Mutating an antibody Fv against an XRE family regulator

The starting design is an antibody Fv modelled against helices and loops of a bacterial XRE family transcriptional regulator. Every structure and binding effect described here is predicted by computation, not measured.

Target: MRKWLKNMRLNKKMTQKELAELAGISRSTYAMIENGQRNPSVEVAKRIANVLSFDWTYFFEDKCHISCIATA

Starting design: VH: EVKLEESGGGLVQPGGSMKLSCVASGFDFSEYFMNWVRQSPEKGLEWVAEIYNKEDDFGTHYAESVKGRFTISRDDSKSSVYLQMNNLRPEDTGIYYCTRTEYRLLAYWGQGTLVTVSA VL: DIVLTQSPASLAVSLGQRATISCRASESVTEMNNNYLNWFQQKPGQPPKLLIYSASNLASGVPARFSGSGSGTDFSLNIHPMEEDDIAMYFCQQDLEIPTTFGGGTKLEIK

Folding the sequences together gives this model.
């Protein structure tokens, strides 16, 4: 579901278990967030984003935002 | 204790085939990505291939120099990763290491198995 | 592919002195202030062993006399004080982009 998140994790060559461990959450929680079954809290979003080196607000951006900023 | 043990190397003629094996112990093999890295005096250390775990559909990637000739595979029930090498060339000669990735890092290496491709 | 060039190819250092090994990348291996440059030690007859990850972090069990620095395209491995146990080949490696690539190696010996 969140393919962008899966791609970022795989670009860092991390398993779901390893990423969850670094983010301080369970593997099942991480898996649900990655496949889109669960939205992260802001705190969890920040921890995941810190591990993968991206802006945590990306979890909460919508389709319009992606289209609107494509000119930058 | 993490242990990786390669086998299956030896002497082979150009154009030949060989299959390398690596048996893992001391960790839950099915949870990890695995790699092959080779080393020769001419080219130094060279990454060859990787294979993901089941959660990531056993996805594979290959160095351009081996793509189409080499196939990485795994059997989680045997805690083993394999490298099938076809159409071998003299430049494939080297020590082949099985490695386990840990948080993107090539942190664990086997002792290696020597492959010599010579007429 | 990102090419890593190590210098010198061979280095002899007196016991107790400082050894410095350089690694230069053909393109930046820094992304969002993270350095994707690692160092490995390889002793004769052994596989490579991870020493330093992300330019400056010591791997588990590595003595504090090893240190790493640099960013962008220019990185260094320092060993001080030099000990006999440090006689080995040393390789840099980038893991920013696929394929991961290695430097050509530096042979470190006692003078």
């Amino acid at each position: 579901m969140r393919k962008w998140l899966k791609n970022m994790r795989l670009n860092k060559k991390m398993t779901q278990k390893e990423l969850a461990e670094l983010a301080g959450i369970s593997r099942s929680t991480y898996a649900m967030i990655e496949n889109g079954q669960r939205n992260p809290s802001v705190e969890v979003a920040k921890r995941i984003a810190n591990v993968l080196s991206f802006d945590w607000t990306y979890f909460f951006e919508d389709k319009c935002h992606i289209s609107c900023i494509a000119t930058a | 204790e993490v242990k990786l043990e390669e086998s299956g190397g030896g002497l082979v003629q150009p154009g030949g085939s060989m299959k390398l094996s690596c048996v893992a112990s001391g960790f839950d093999f099915s949870e990890y990505f695995m790699n092959w890295v080779r080393q020769s005096p001419e080219k130094g250390l060279e990454w060859v291939a990787e294979i993901y775990n089941k959660e990531d559909d056993f996805g594979t990637h290959y160095a351009e120099s081996v793509k189409g000739r080499f196939t990485i595979s795994r059997d989680d029930s045997k805690s083993s990763v394999y490298l099938q090498m076809n159409n071998l060339r003299p430049e494939d000669t080297g020590i082949y290491y099985c490695t386990r990735t840990e948080y993107r890092l090539l942190a664990y290496w086997g002792q290696g198995t020597l492959v010599t491709v010579s007429a | 592919d990102i090419v890593l060039t190590q210098s010198p190819a061979s280095l002899a250092v007196s016991l107790g002195q400082r050894a410095t090994i350089s690694c230069r990348a053909s393109e930046s291996v820094t992304e969002m202030n993270n350095n994707y440059l690692n160092w490995f030690q390889q002793k004769p007859g052994q596989p490579p062993k991870l020493l330093i990850y992300s330019a400056s972090n010591l791997a588990s069990g590595v003595p504090a006399r090893f240190s790493g620095s640099g960013s962008g395209t220019d990185f260094s491995l320092n060993i001080h004080p030099m000990e006999e146990d440090d006689i080995a080949m040393y390789f840099c490696q980038q893991d920013l982009e696929i394929p991961t690539t290695f430097g050509g190696g530096t042979k470190l010996e006692i003078k």

H: and L: mark the antibody's heavy and light chains, each numbered sequentially; unprefixed residues belong to the target. H:Phe33 and H:Tyr52 sit against Leu10, while acidic heavy-chain residues pair with Lys6, Arg9, Lys13 and Arg27. H:Tyr103 lies along the helix bearing Glu18, and the light chain's first loop meets Lys12 and Ser53. Each design is compared with the parent sequence, the best so far.

1. Problem: H:Phe33 rests on Leu10, Lys13, Met14 and Thr15, and L:Tyr36 on Lys12. What follows from mutating H:phenylalanine 33 to asparagine and L:tyrosine 36 to tryptophan? Solution: The design ranks far worse, with no reliable binding pose. Losing the broad phenyl surface or crowding Lys12 could be responsible.

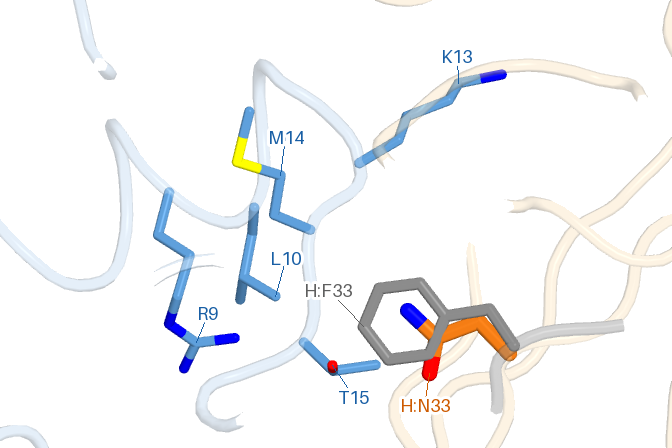
H:Phe33 (gray) to asparagine (orange), with target residues 9, 10 and 13–15 (blue). Only one of the repeated predictions is pictured each time, with dashes for its possible hydrogen bonds; the text counts only contacts that most of the models share.

2. Problem: H:Glu31 forms a salt bridge with Arg27, and H:Tyr52 touches Leu10. How do H:glutamate 31 to leucine and H:tyrosine 52 to isoleucine fare? Solution: Binding is predicted to diminish sharply, and placement becomes uncertain. A charge and a ring disappear together, so either may matter.

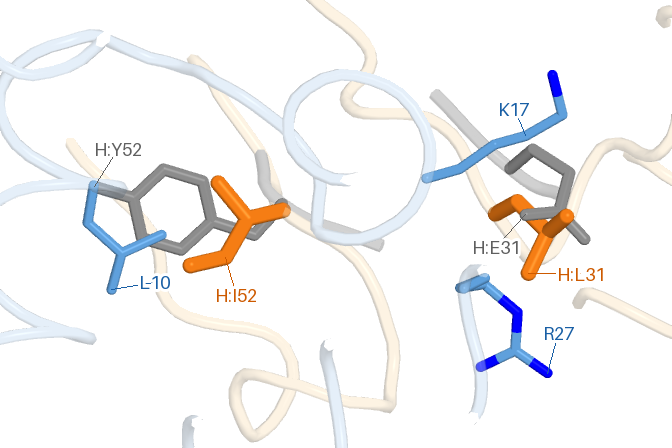
H:Glu31 to leucine and H:Tyr52 to isoleucine, with Leu10, Lys17 and Arg27.

3. Problem: H:Asn53 grazes Thr15. H:Tyr103 contacts Glu18 and Leu22, hydrogen-bonding to Glu21 and, through its backbone, Glu18. What about H:asparagine 53 to tryptophan with H:tyrosine 103 to glutamine? Solution: The pair is predicted to destabilize the complex greatly, leaving no dependable pose. Glutamine may cover the helix poorly, or tryptophan may not fit.

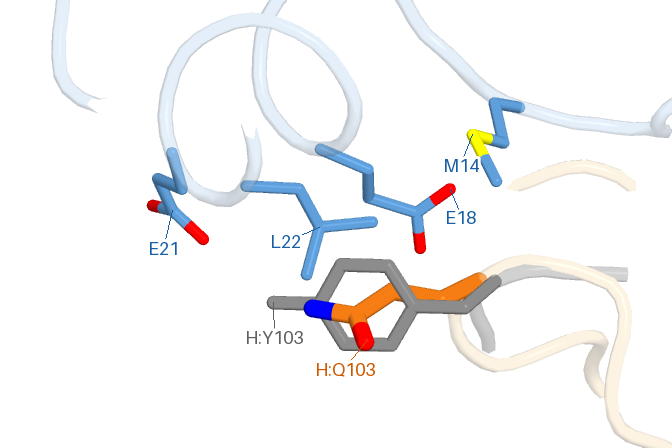
H:Tyr103 to glutamine, with Met14, Glu18, Glu21 and Leu22.

4. Problem: Can H:phenylalanine 33 to methionine and L:tyrosine 36 to phenylalanine preserve the packing around Leu10 and Lys12? Solution: This design ranks far worse and cannot be placed with confidence. Nonpolar character alone seems insufficient; the ring at H:33 or the hydroxyl at L:36 may be needed.

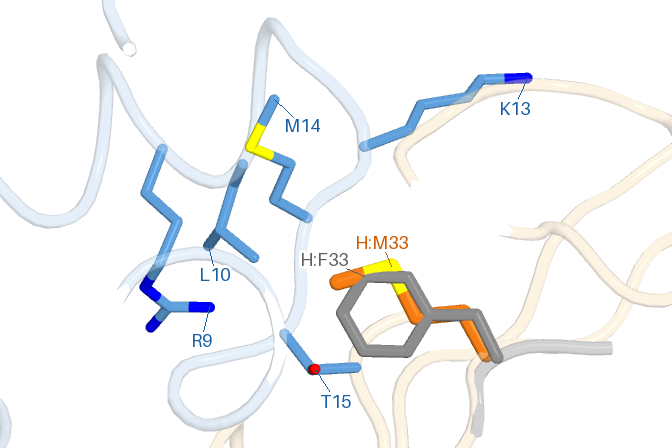
H:Phe33 to methionine, with Arg9, Leu10, Lys13, Met14 and Thr15.

5. Problem: H:Thr101 only brushes Lys13 and Glu18. What does H:threonine 101 to isoleucine do? Solution: It is predicted to boost binding, and the design becomes the parent sequence. Isoleucine's own contacts remain marginal, but H:Glu50 now packs against Lys13, perhaps reflecting a snugger, less polar setting for the lysine's carbon chain.

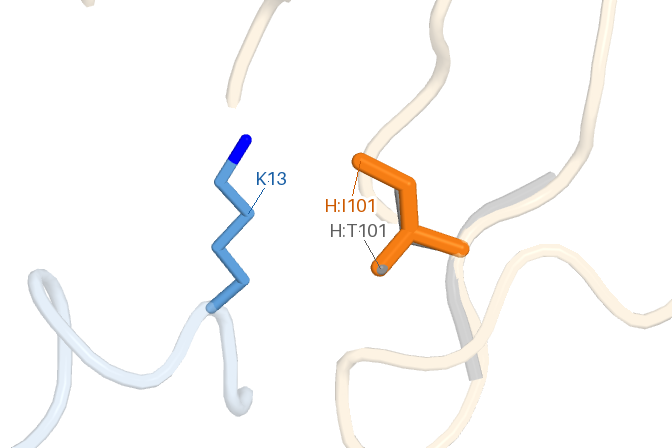
H:Thr101 to isoleucine, with Lys13.

6. Problem: In this parent, H:Glu31 pairs with Lys17. How does H:glutamate 31 to leucine fare alone? Solution: It ranks worse. Leucine merely skims Thr15 and cannot form a salt bridge, suggesting that this basic patch favors an acid.

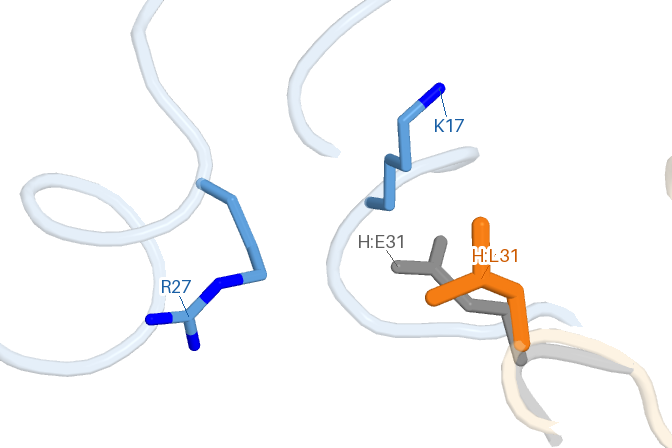
H:Glu31 to leucine, with Lys17 and Arg27.

7. Problem: L:Glu31 pairs with Lys12 and touches Ser53, while L:Met32 covers Ser53 and Phe54. What comes of L:glutamate 31 to glutamine plus L:methionine 32 to serine? Solution: The ranking hardly moves, so the parent stays. Glutamine hydrogen-bonds to Lys12 and, through its backbone, Ser53; serine touches Ser53 but loses Phe54. Gains and losses may cancel.

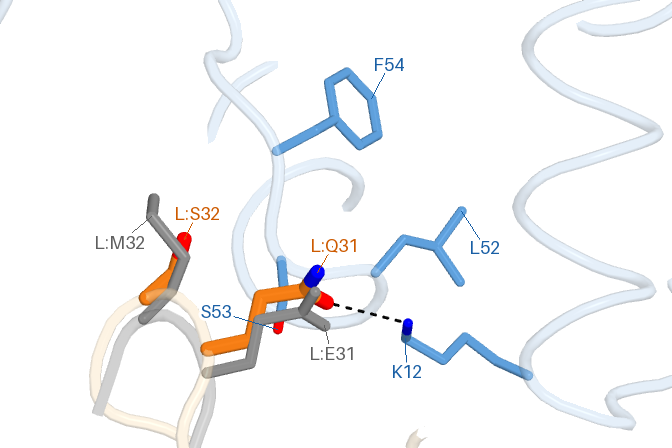
L:Glu31 to glutamine and L:Met32 to serine, with Lys12, Leu52, Ser53 and Phe54.

8. Problem: H:Tyr32 is just within reach of Glu18, and H:Glu50 packs and pairs with Lys13. What happens with H:tyrosine 32 to glutamate and H:glutamate 50 to leucine? Solution: Predicted binding is essentially unchanged, and neither is kept. Leucine still contacts Lys13, while the new glutamate approaches like-charged Glu18. A new hydrogen bond from H:Tyr52 to the Leu10 backbone may compensate.

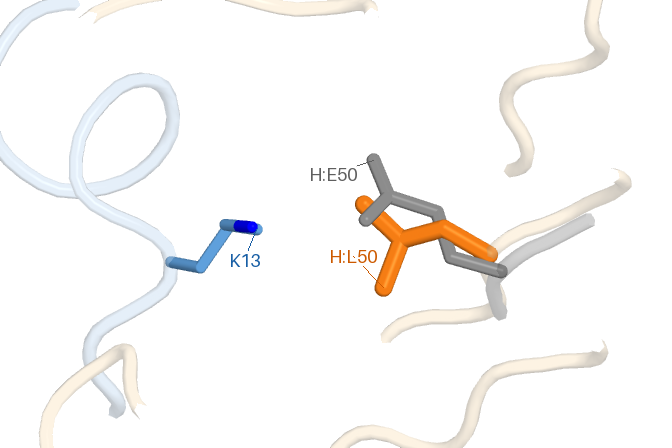
H:Glu50 to leucine, with Lys13.

9. Problem: H:Phe33 and H:Tyr52 both lean on Leu10. How does the complex respond to H:phenylalanine 33 to glutamine and H:tyrosine 52 to tryptophan? Solution: Severe destabilization is predicted, without a trustworthy pose. Every replacement of H:Phe33 has fared badly, implicating its ring, although each came with another mutation.

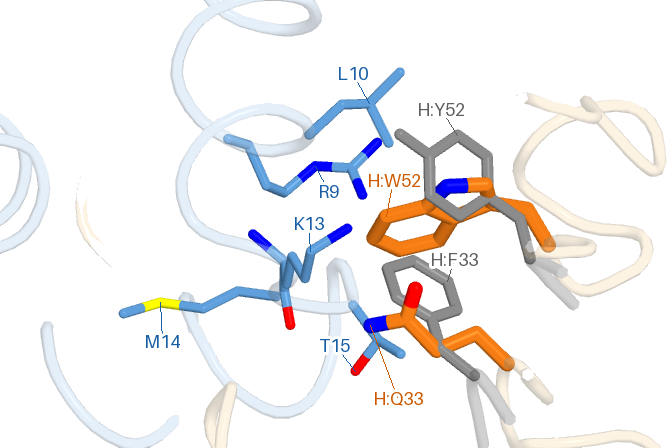
H:Phe33 to glutamine and H:Tyr52 to tryptophan, with Arg9, Leu10 and residues 13–15.

10. Problem: H:Tyr103 hydrogen-bonds to Glu21, H:Arg104 lies along Lys12, Lys13 and Met14, and L:Glu31 pairs with Lys12. What results from H:tyrosine 103 to phenylalanine, H:arginine 104 to glycine and L:glutamate 31 to glutamine? Solution: Together they are predicted to stabilize the complex, and all enter the parent sequence. Phenylalanine packs on Glu18, Glu21 and Leu22, glycine retains a backbone hydrogen bond with Lys13, and glutamine bonds to Lys12 and Ser53. Removing positive charge beside the lysines may help, but no mutation is isolated.

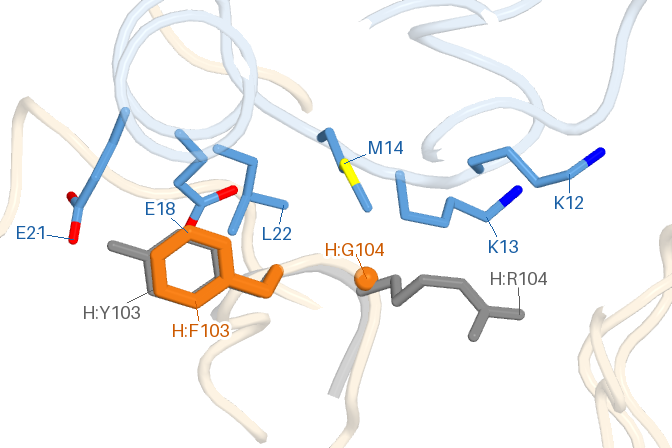
H:Tyr103 to phenylalanine and H:Arg104 to glycine, with residues 12–14, Glu18, Glu21 and Leu22.

11. Problem: H:Phe103 covers the Glu18 helix, and H:Gly104 bonds to Lys13. What about H:phenylalanine 103 to methionine with H:glycine 104 to alanine? Solution: The design ranks far worse. Methionine misses Glu21 and alanine loses the backbone bond, plausibly outweighing a regained salt bridge between H:Glu31 and Lys17. Arginine made that backbone bond, so size alone does not explain its loss.

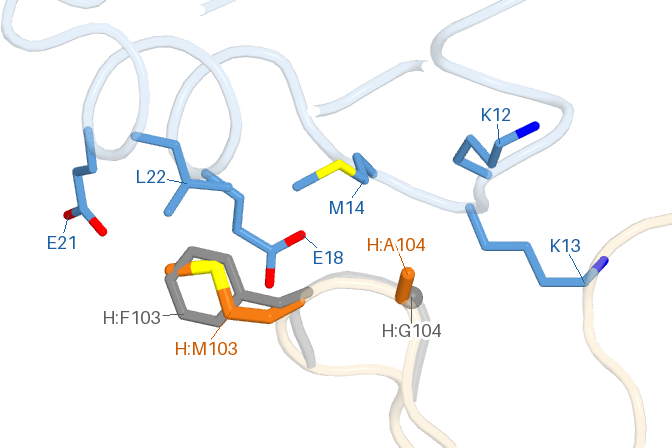
H:Phe103 to methionine and H:Gly104 to alanine, with residues 12–14, Glu18, Glu21 and Leu22.

12. Problem: H:Glu55 packs and pairs with Arg27, and L:Ile98 grazes Asn11 and Lys13. How do H:glutamate 55 to lysine and L:isoleucine 98 to glutamine compare? Solution: They rank about level with the parent, which stands. Lysine brings like charge near Arg27, a cost that glutamine's new hydrogen bond to Asn11 may offset.

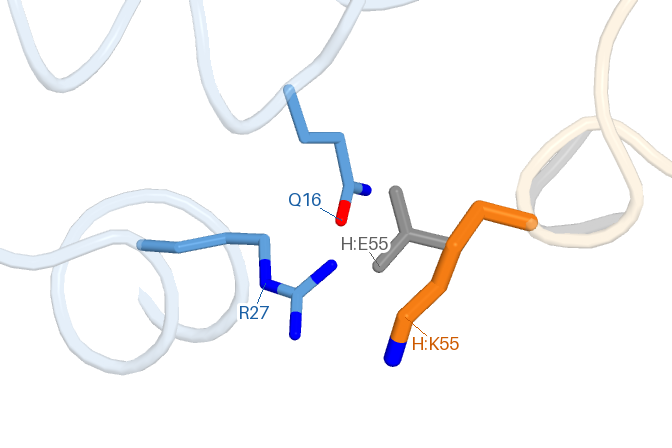
H:Glu55 to lysine, with Gln16 and Arg27.

13. Problem: H:Tyr52 meets Leu10, H:Phe103 spans Glu18 to Leu22, and L:Ile98 brushes Asn11. What follows from H:tyrosine 52 to lysine, H:phenylalanine 103 to isoleucine and L:isoleucine 98 to phenylalanine? Solution: Predicted binding diminishes greatly. Lysine still reaches Leu10, isoleucine trades Glu21 for Met14, L:Phe98 finds no lasting contact, and L:Gln31 stops packing on Ser53. Losing both heavy-chain rings is a plausible cause.

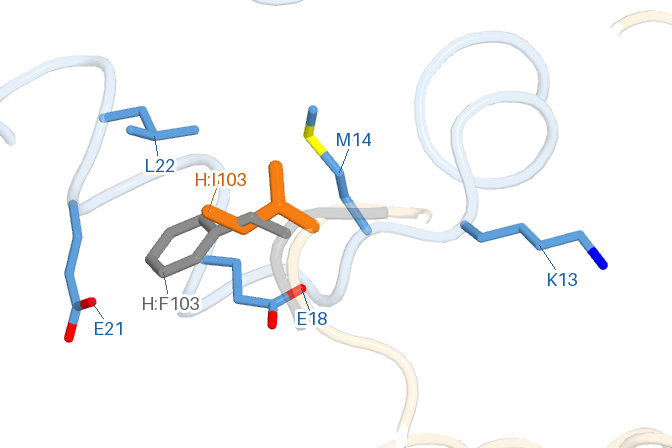
H:Phe103 to isoleucine, with Lys13, Met14, Glu18, Glu21 and Leu22.

14. Problem: L:Met32 rests on Ser53. What does L:methionine 32 to serine do by itself? Solution: It is predicted to destabilize the complex. Serine keeps that contact and bonds to the Ser53 backbone, and H:Glu31 regains Lys17, so the contacts do not explain the loss. Methionine's larger surface may matter, a cost possibly masked by the accompanying glutamine in design 7.

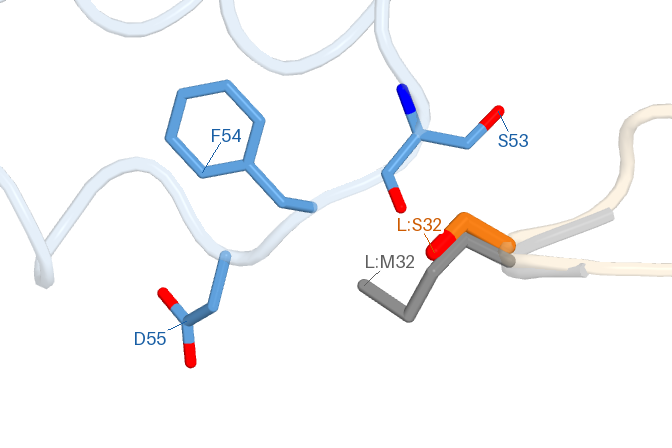
L:Met32 to serine, with Ser53, Phe54 and Asp55.

15. Problem: H:Glu50 pairs with Lys13, H:Glu102 skims Glu18, and L:Asn34 hydrogen-bonds to Ser53 and the Asn50 backbone. How do H:glutamate 50 to isoleucine, H:glutamate 102 to arginine and L:asparagine 34 to leucine fare? Solution: They rank worse. Isoleucine keeps only the packing, arginine stays peripheral, leucine cannot make asparagine's bonds, and L:Gln31 loses its bond to Lys12. Since design 8 tolerated losing the H:Glu50 charge, the light-chain losses seem likelier causes.

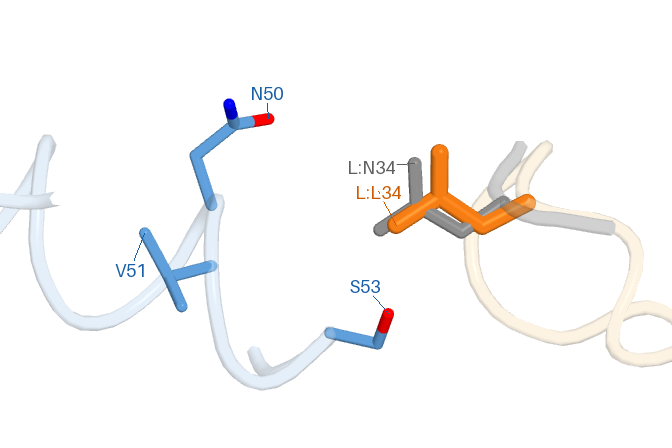
L:Asn34 to leucine, with Asn50, Val51 and Ser53.

16. Problem: H:Glu55 engages Arg27, H:Glu102 borders Glu18, and L:Met32 touches Ser53. What comes of H:glutamate 55 to alanine, H:glutamate 102 to serine and L:methionine 32 to aspartate? Solution: The combination is predicted to diminish binding. All three replacements make only faint contact. Both H:55 and H:Glu31 lose Arg27, and L:Gln31 loosens from Lys12 and Ser53. New contacts from H:Glu31 to Lys17 and L:Tyr36 to Lys12 apparently cannot compensate.

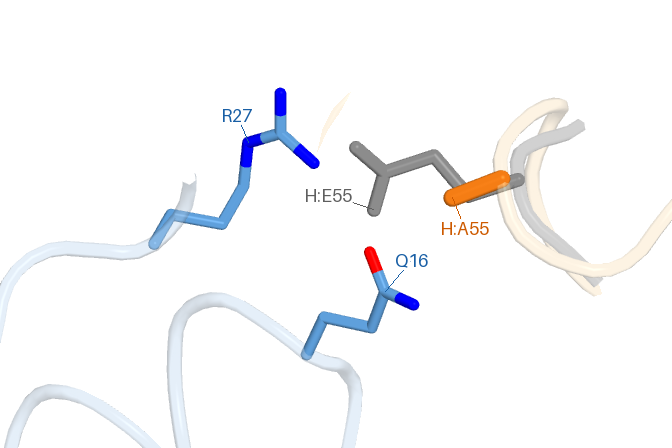
H:Glu55 to alanine, with Gln16 and Arg27.

17. Problem: H:Asn53 grazes Thr15, and L:Pro99 has no persistent target contact. What happens with H:asparagine 53 to isoleucine and L:proline 99 to lysine? Solution: The design ranks better, and both are kept. Isoleucine packs against Thr15, while lysine stays off the target. H:Glu55 trades packing on Arg27 for a bond to the Gln16 backbone, L:Gln31 bonds to the Ser53 backbone, and L:Ile98's backbone bonds to Lys13. Better packing or a loop freed from proline could be responsible.

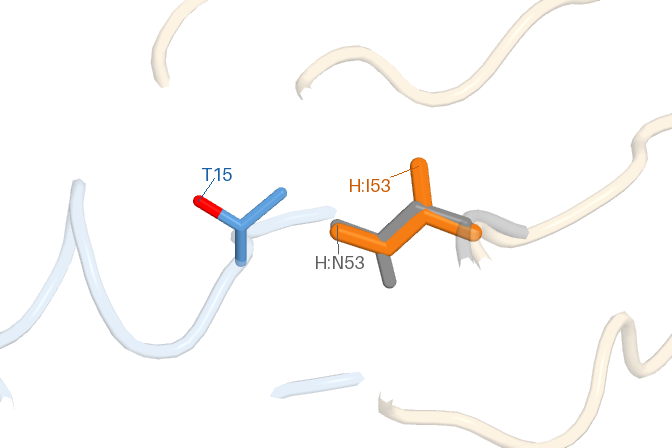
H:Asn53 to isoleucine, with Thr15.

Design 17 is the overall best, ranking far above the start with a confidently modelled interface. It carries H:Ile53, H:Ile101, H:Phe103, H:Gly104, L:Gln31 and L:Lys99.

Final design: VH: EVKLEESGGGLVQPGGSMKLSCVASGFDFSEYFMNWVRQSPEKGLEWVAEIYIKEDDFGTHYAESVKGRFTISRDDSKSSVYLQMNNLRPEDTGIYYCTRIEFGLLAYWGQGTLVTVSA VL: DIVLTQSPASLAVSLGQRATISCRASESVTQMNNNYLNWFQQKPGQPPKLLIYSASNLASGVPARFSGSGSGTDFSLNIHPMEEDDIAMYFCQQDLEIKTTFGGGTKLEIK

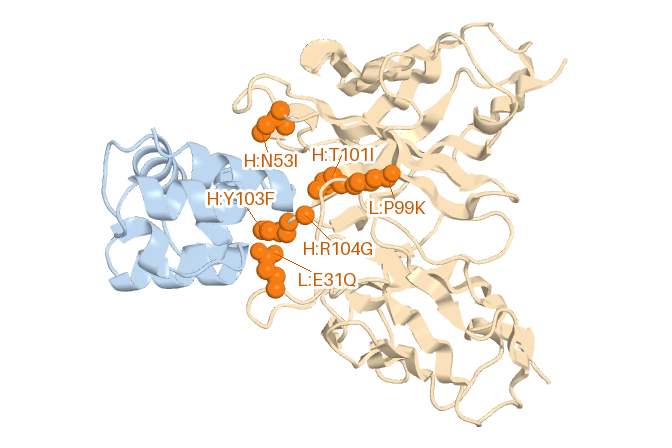
The final complex, with the target pale blue, the antibody pale orange and mutated side chains as orange spheres.

The predictions favor aromatic rings at H:33 and H:52 around Leu10, and at H:103 along Glu18, Glu21 and Leu22, where the hydroxyl is dispensable. Isoleucine suits H:101 beside Lys13 and probably H:53 beside Thr15. Glycine at H:104 preserves the backbone bond to Lys13 without a positive charge. Around Lys12 and Ser53, they favor hydrogen-bonding side chains at L:31, L:34 and L:36, with methionine at L:32. Acids at H:50, H:55 and H:56 complement Lys13, Arg27 and Arg9, although the first two can be replaced in some combinations. The predictions discourage leucine at H:31, small polar residues at L:32 and, above all, replacing the interface rings, though those rings were only changed alongside other mutations.